Researcher: The binder covers a mostly helical surface of an M60 family metallopeptidase from an unclassified Streptomyces, and is a 63-residue minibinder.

Target sequence: MHQQFAYRPAGLTEVSVNIYSLAAQRIFGQTSNLLTVNTTTGLNWFQTALPKLGTPGLSFATSFGAYEKLVSLRQLELAFGTGIWPRLHRLIREENPQSDWQTQDALRWSNFATYTSRISGYDLTDFYVDKWAYPIDADGKAALAALNLPTPPVDPSTLTD

Starting binder: HDDDDDDDELLRNLTPEQLVDRVMRIQPDGDSDEVWFYRGQLVSIFYQKGFTERDIIRLFKSR

Structure prediction before any mutation:
Amino acid sequence: MHQQFAYRPAGLTEVSVNIYSLAAQRIFGQTSNLLTVNTTTGLNWFQTALPKLGTPGLSFATSFGAYEKLVSLRQLELAFGTGIWPRLHRLIREENPQSDWQTQDALRWSNFATYTSRISGYDLTDFYVDKWAYPIDADGKAALAALNLPTPPVDPSTLTD
Amino acid sequence: HDDDDDDDELLRNLTPEQLVDRVMRIQPDGDSDEVWFYRGQLVSIFYQKGFTERDIIRLFKSR
Repeated sequence: MHQQFAYRPAGLTEVSVNIYSLAAQRIFGQTSNLLTVNTTTGLNWFQTALPKLGTPGLSFATSFGAYEKLVSLRQLELAFGTGIWPRLHRLIREENPQSDWQTQDALRWSNFATYTSRISGYDLTDFYVDKWAYPIDADGKAALAALNLPTPPVDPSTLTD
Repeated sequence: HDDDDDDDELLRNLTPEQLVDRVMRIQPDGDSDEVWFYRGQLVSIFYQKGFTERDIIRLFKSR
């Protein structure tokens, strides 16, 4: 049974469930699944994903497997702490951003990006758009710019466990 | 409802102590992905209640 944040973009549904699985691993003292070595490539999921970031033609939806997509969420934790998730849930609950999962997925992507930028205090446009190629549309990019937040002091897309 | 959030309502009604008890009742067949999936579901409910990862760790250590 999946547990999901309200108004989560469809492309993050399974990925966001797995970020909670990683938290459970930390709570119980288990090694992160992101550090598991893929026997075909000899690489863990950070090593698999990071060389792709920022390359021409990159698409979050089609260029990454599920564990690679999960690296993007882990990088937010590494940069800003795991407190980002309860704060995100509270912000979504308090603001109740009405967005239909079937017809307004682009708005859900934009809201995820703007809420996490507000919570972190930093403009995450480069991280989401330029590095990971999240499907943030023109309205979402404008919403991020309108926050007038500074760039992060450390590029989260460089972080690994 | 057409929204995937309906299952959270049942779990959000549990107290933190009941949630800890649910996590402790998960019987692993080792470190399978299914076990971590179920434990992660309960962690998400803690987050929805406003607990941080540190708060959750404290709850488990207090038992």

How do they meet?

Modeller: Mainly through the binder's third and fourth helices, which lie across the target's Tyr20 to Gln30 and Thr82 to Arg93 stretches. All structures and binding effects here are computed, not measured.

Researcher: Give me a call on the binder mutation Ile45→Val: keep, cut, or indifferent?

Modeller: Indifferent; predicted binding is flat. Neither side chain at this third-helix position holds a lasting contact with the target, so losing a methyl group seems to cost nothing. The starting design remains the running best.

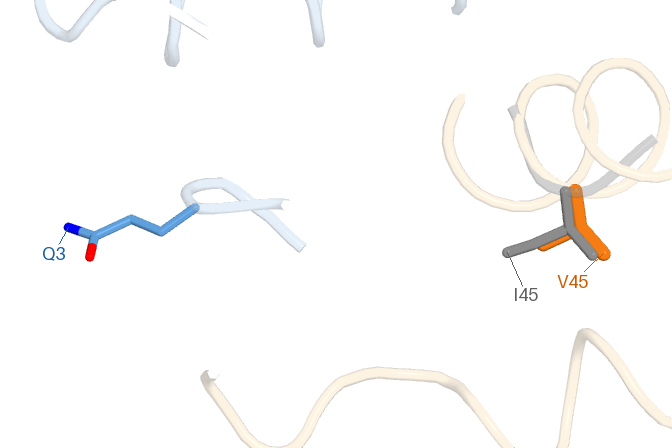
Ile45→Val near the target's Gln3, with the old side chain gray, the new one orange and target residues blue. Dashes in these pictures mark polar contacts in a single prediction; only those that persist from model to model count as bonds in the text.

Researcher: How does Asp8→Glu affect the bound state?

Modeller: It is essentially unaltered in the prediction, so Asp8 stays. This first-helix residue keeps its charge and goes from grazing the target's Gln3 and Gln4 to grazing Met1 and His2. The binder's Glu53 also loses its packing against the target's Arg26, without apparent penalty.

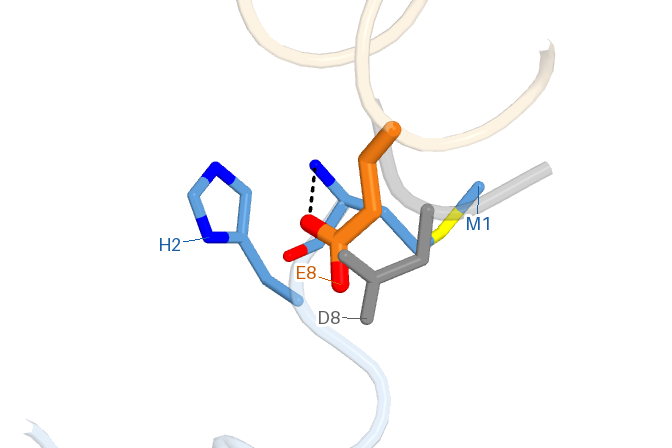
Asp8→Glu by the target's Met1 and His2, with the old binder overlaid on the new pose.

Researcher: Which binds more tightly, the Tyr47→Arg variant or the running best?

Modeller: The running best, by a wide predicted margin. Tyr47, in the third helix, nestles against the target's Tyr20, Trp85 and Pro86, while the variant cannot be placed reliably. A flexible, charged chain is probably a poor substitute for a ring among those rings.

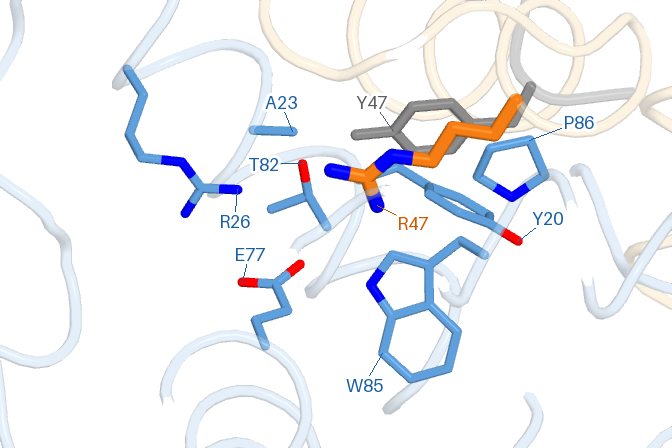
Tyr47→Arg overlaid on the earlier pose, near the target's Tyr20, Trp85 and Pro86.

Researcher: Does Ile57→Leu bind more tightly than the running best?

Modeller: No, about as tightly, by prediction. Both side chains reach from the fourth helix to the target's Ile27, suggesting that either hydrophobic shape serves. Ile57 stays.

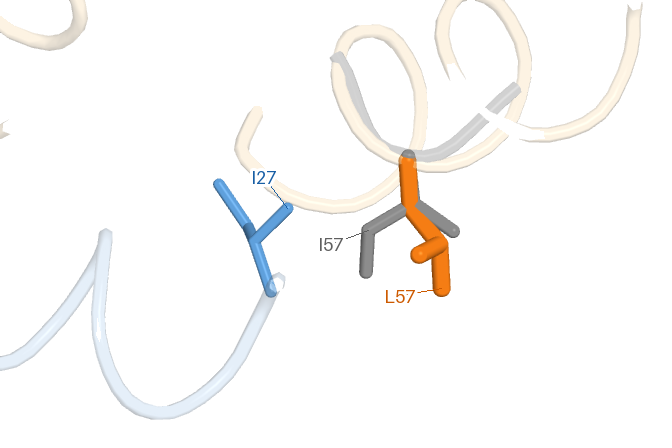
Ile57→Leu beside the target's Ile27.

Researcher: Keep or cut Asp8→Gly/Gln41→Phe/Glu53→Arg?

Modeller: Cut; predicted binding worsens sharply, with no dependable pose. Asp8 only skims the target and Gln41 leans on its Met1, but Glu53, in the fourth helix, meets its Thr82 and forms a salt bridge with its Arg26. Setting arginine against arginine is a plausible culprit, though the mutations are not separated.

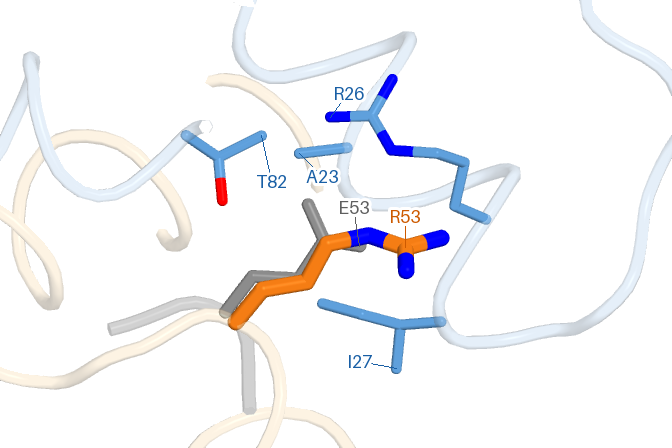
Glu53→Arg overlaid on the earlier pose, near the target's Arg26, Ile27 and Thr82.

Researcher: What is the impact of Trp36→Ser on the bound state?

Modeller: It is predicted to be stabilised, and this becomes the running best. Trp36, in the third helix, spreads over the target's Ala24, Gln25, Phe28 and Gln30, with a backbone hydrogen bond to Ser21. Serine retains the Gln25 contact and hydrogen-bonds to Gln30, while the binder's Asp33 gains a hydrogen bond to the target's Asn33. A small side chain may let these polar partners approach each other.

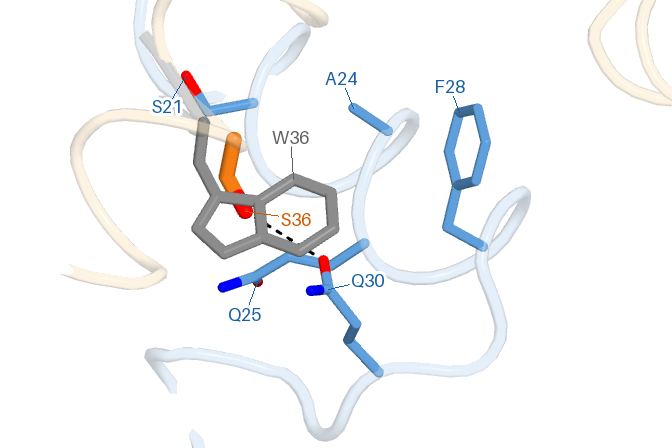
Trp36→Ser among the target's Ser21, Ala24, Gln25, Phe28 and Gln30.

Researcher: Compare Asp8→Glu/Gly50→Pro/Ile56→Leu with the running best.

Modeller: The running best is predicted to bind far more tightly; the variant finds no convincing placement. Asp8 brushes the target's Gln4, Gly50 sits in a loop just beside its Pro86, and Ile56 rests on its Ile27. Glu8 was harmless alone earlier, which points to the other mutations. Proline could distort a turn that needs glycine's flexibility, but Leu56 cannot be cleared.

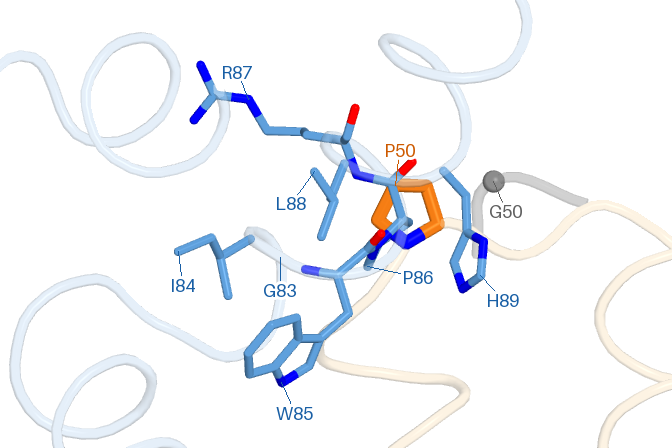
Gly50→Pro overlaid on the earlier pose, along the target's Gly83 to His89.

Researcher: Does Phe60→Lys tighten binding?

Modeller: Yes, the prediction is tighter, and it joins Ser36 in the running best. In the fourth helix, Phe60 contacts the target's Ile27 and Phe28; lysine keeps only Phe28, and the binder's Ser36 loses its packing against Gln25. Those losses don't explain a gain. Perhaps lysine suits a partly exposed site, laying its carbon chain on the ring with its charge in water.

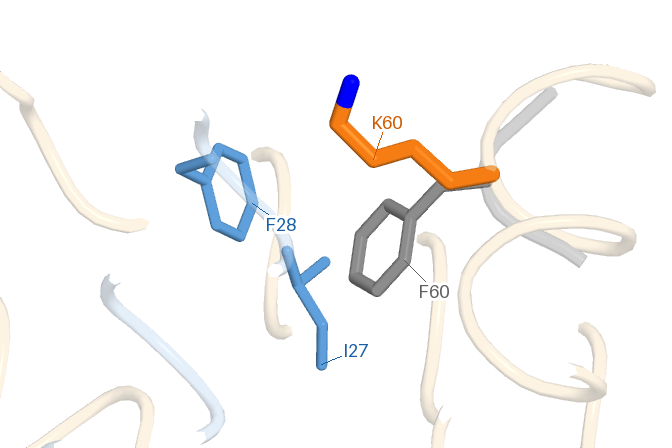
Phe60→Lys beside the target's Ile27 and Phe28.

Researcher: Your call on Asp4→Phe/Phe37→Leu/Phe51→Met?

Modeller: Cut; predicted binding worsens. Position 4 loses a faint touch on the target's His2, position 37 shifts its light contact from Ser21 to Val17, and loop position 51 still skims Pro86. Such marginal changes explain little. The phenylalanines might support the binder's own fold, but no single mutation can be blamed.

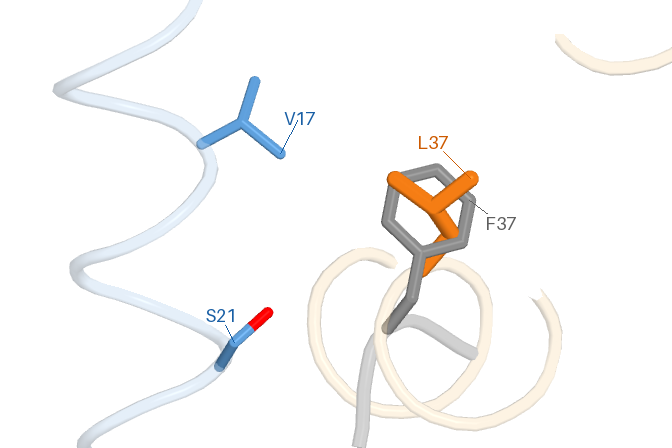
Phe37→Leu near the target's Val17 and Ser21.

Researcher: How would you characterise the bound state with Asp5→Ala?

Modeller: Predicted to be about as stable, so Asp5 stays. Alanine gives up the aspartate's glancing contact with the target's Met1 and His2, which apparently contributes little.

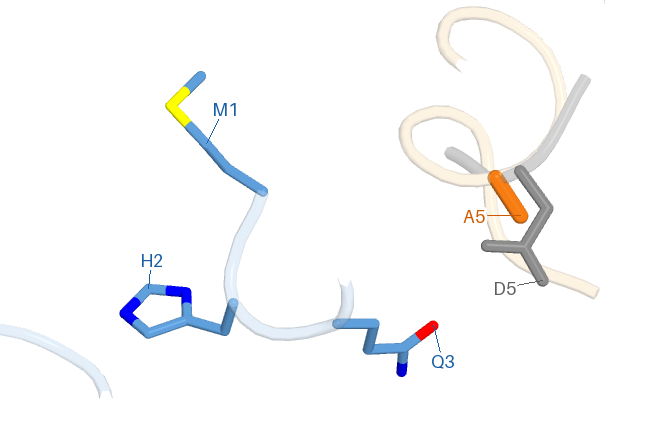
Asp5→Ala near the target's Met1, His2 and Gln3.

Researcher: Which holds the target more tightly, Arg39→Met or the running best?

Modeller: The running best, and the predicted gap is large. Both side chains lie against the target's Phe28 from the third helix, so the contacts alone don't account for it. Arginine's flat, positive head can interact favorably with an aromatic ring, which may be what methionine lacks.

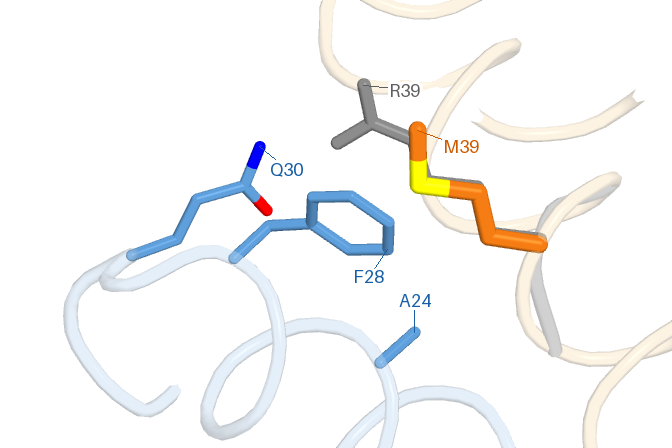
Arg39→Met near the target's Ala24, Phe28 and Gln30.

Researcher: Does Glu9→Ala/Val43→Ile/Ser44→Lys bind more tightly than the running best?

Modeller: Yes, it is predicted to, and all three mutations carry forward. Position 9 stays off the target, and position 44 meets its Tyr20 as either serine or lysine. Val43 contacts the target's Tyr20 and Ala24, whereas isoleucine reaches Ala23, Ala24 and Ile27. Better filling of that hydrophobic patch is a reasonable guess, but the credit belongs to the set.

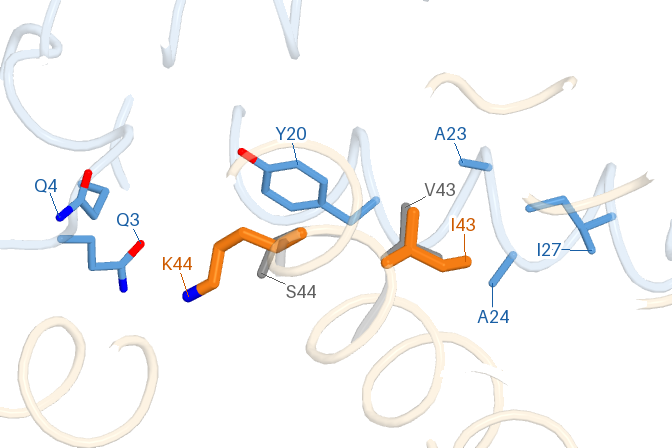
Val43→Ile/Ser44→Lys near the target's Tyr20, Ala23, Ala24 and Ile27.

Researcher: Keep, cut, or indifferent on Glu53→Lys?

Modeller: Cut; predicted binding is far worse. Glu53 lies against the target's Arg26, Ile27 and Thr82 and pairs with Arg26's charge. With lysine, the binder adopts a different pose and this residue no longer engages the target. Together with the earlier variant containing Arg53, that suggests a positive charge is unwelcome opposite Arg26.

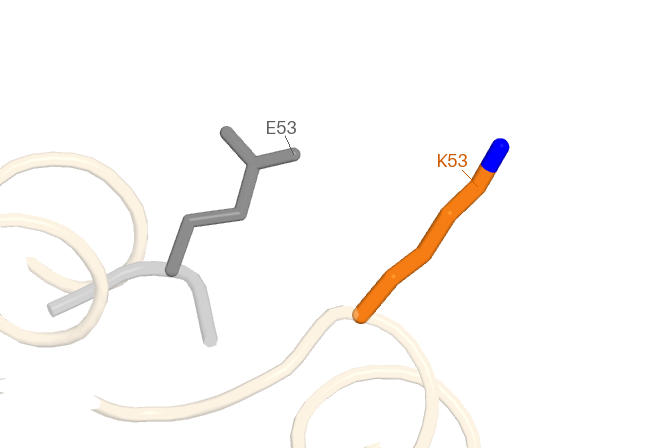
Glu53→Lys, with the old binder overlaid on the new pose and no target residue close enough to draw.

Researcher: What does Asp3→Asn do to the bound state?

Modeller: Very little in the prediction, so Asp3 stays. Its slight contact with the target's Met1 disappears, while the binder's Asp5 settles against the target's Gln4. This acidic end seems able to trade contacts freely.

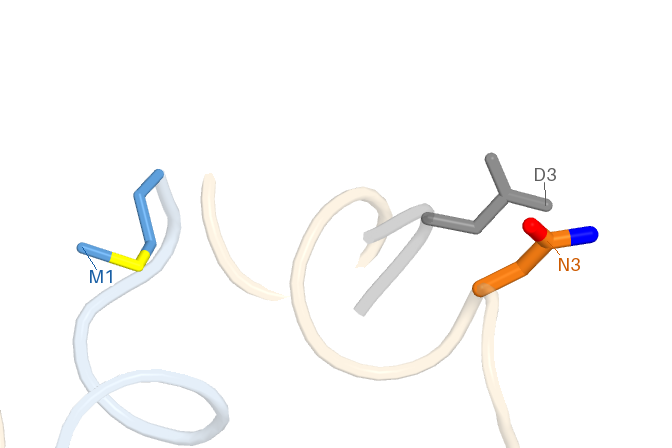
Asp3→Asn near the target's Met1.

Researcher: Set Asp2→Asn/Asp3→Tyr/Ile43→Glu against the running best: which is tighter?

Modeller: The running best, by far, in the prediction; the variant has no trustworthy pose. The aspartates merely graze the target's first few residues, while Ile43 sits against its Ala23, Ala24 and Ile27. Burying a carboxylate there is the likeliest problem, although it is not tested alone.

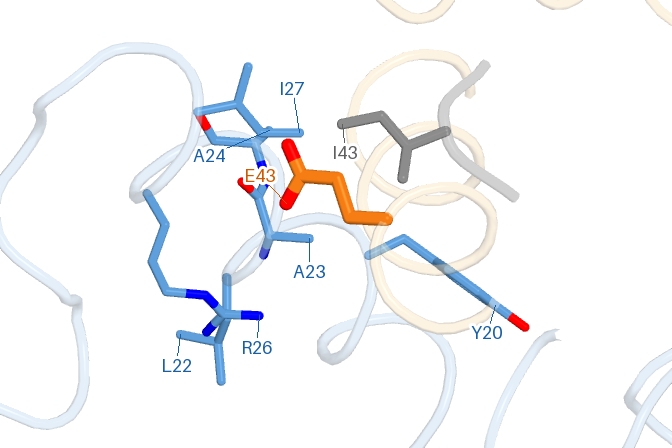
Ile43→Glu overlaid on the earlier pose, near the target's Ala23, Ala24 and Ile27.

Researcher: Is binding tighter with Lys49→Gln?

Modeller: No, it is predicted to be weaker, so Lys49 stays. Neither residue at this end of the third helix keeps hold of the target, so the contacts offer no explanation.

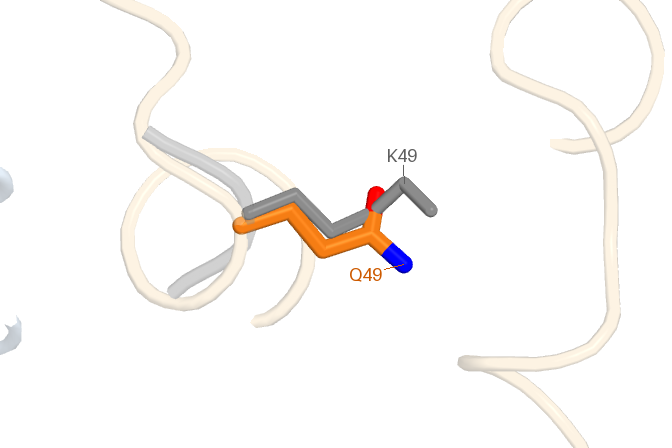
Lys49→Gln, with no target residue close enough to draw.

Researcher: And your call on Ser32→Glu?

Modeller: Indifferent; predicted binding is flat, and Ser32 stays. Serine, early in the third helix, has no persistent partner on the target, and the longer glutamate only just reaches its Gln30.

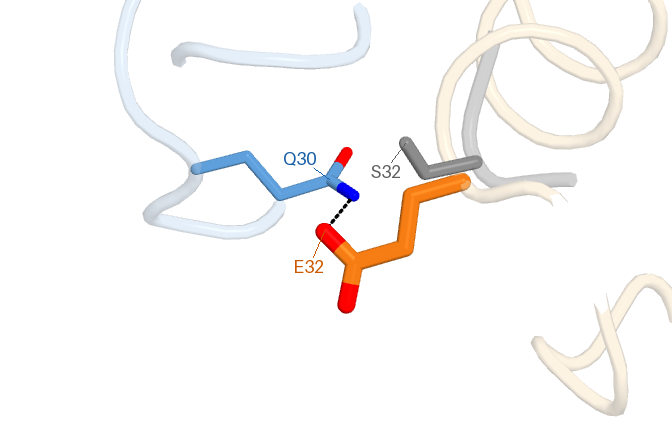
Ser32→Glu near the target's Gln30.

Researcher: Which design is best overall?

Modeller: The one carrying Glu9→Ala/Trp36→Ser/Val43→Ile/Ser44→Lys/Phe60→Lys. It is predicted to bind far better than the start, with a confidently modelled interface.

Final binder: HDDDDDDDALLRNLTPEQLVDRVMRIQPDGDSDEVSFYRGQLIKIFYQKGFTERDIIRLKKSR

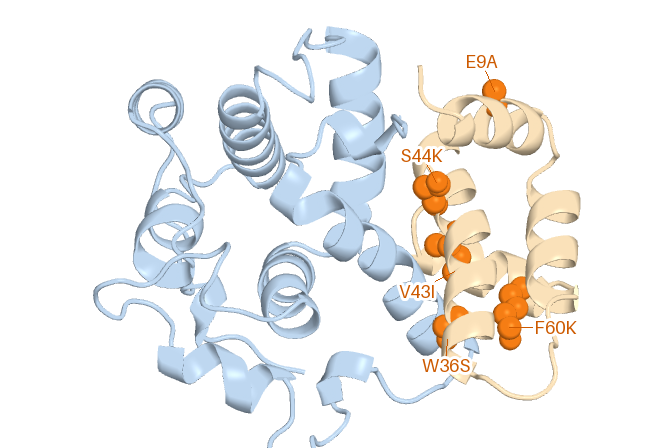
The final complex, with the target pale blue, the binder pale orange and side chains that differ from the start as orange spheres.

Researcher: So what does this target want from a binder?

Modeller: The predictions favor a hydrophobic centre with well-matched polar edges. The target's Ala23, Ala24 and Ile27 take aliphatic side chains, supplied by the binder's Ile43, Ile56 and Ile57, with leucine also acceptable at 57. Its Tyr20, Trp85 and Pro86 suit the aromatic Tyr47, and its Arg26 the acidic Glu53. Around its Phe28, alongside the binder's Val23, long positive side chains fare best: arginine over methionine at 39, and lysine over phenylalanine at 60.

At the edge, the small, polar Ser36 is favored, hydrogen-bonding to the target's Gln30 as the binder's Asp33 does to Asn33. The binder's Lys44 and Gln48 also contact the target, at Tyr20 and at His89 and Arg93 respectively, though neither is tested alone. Single mutations in the binder's acidic N-terminal stretch change little.

The predictions argue against positive charge at 53, arginine at 47, tryptophan at 36 and glutamine at 49. Glutamate at 43 and proline at 50 also look risky, though that evidence comes only from combined mutations.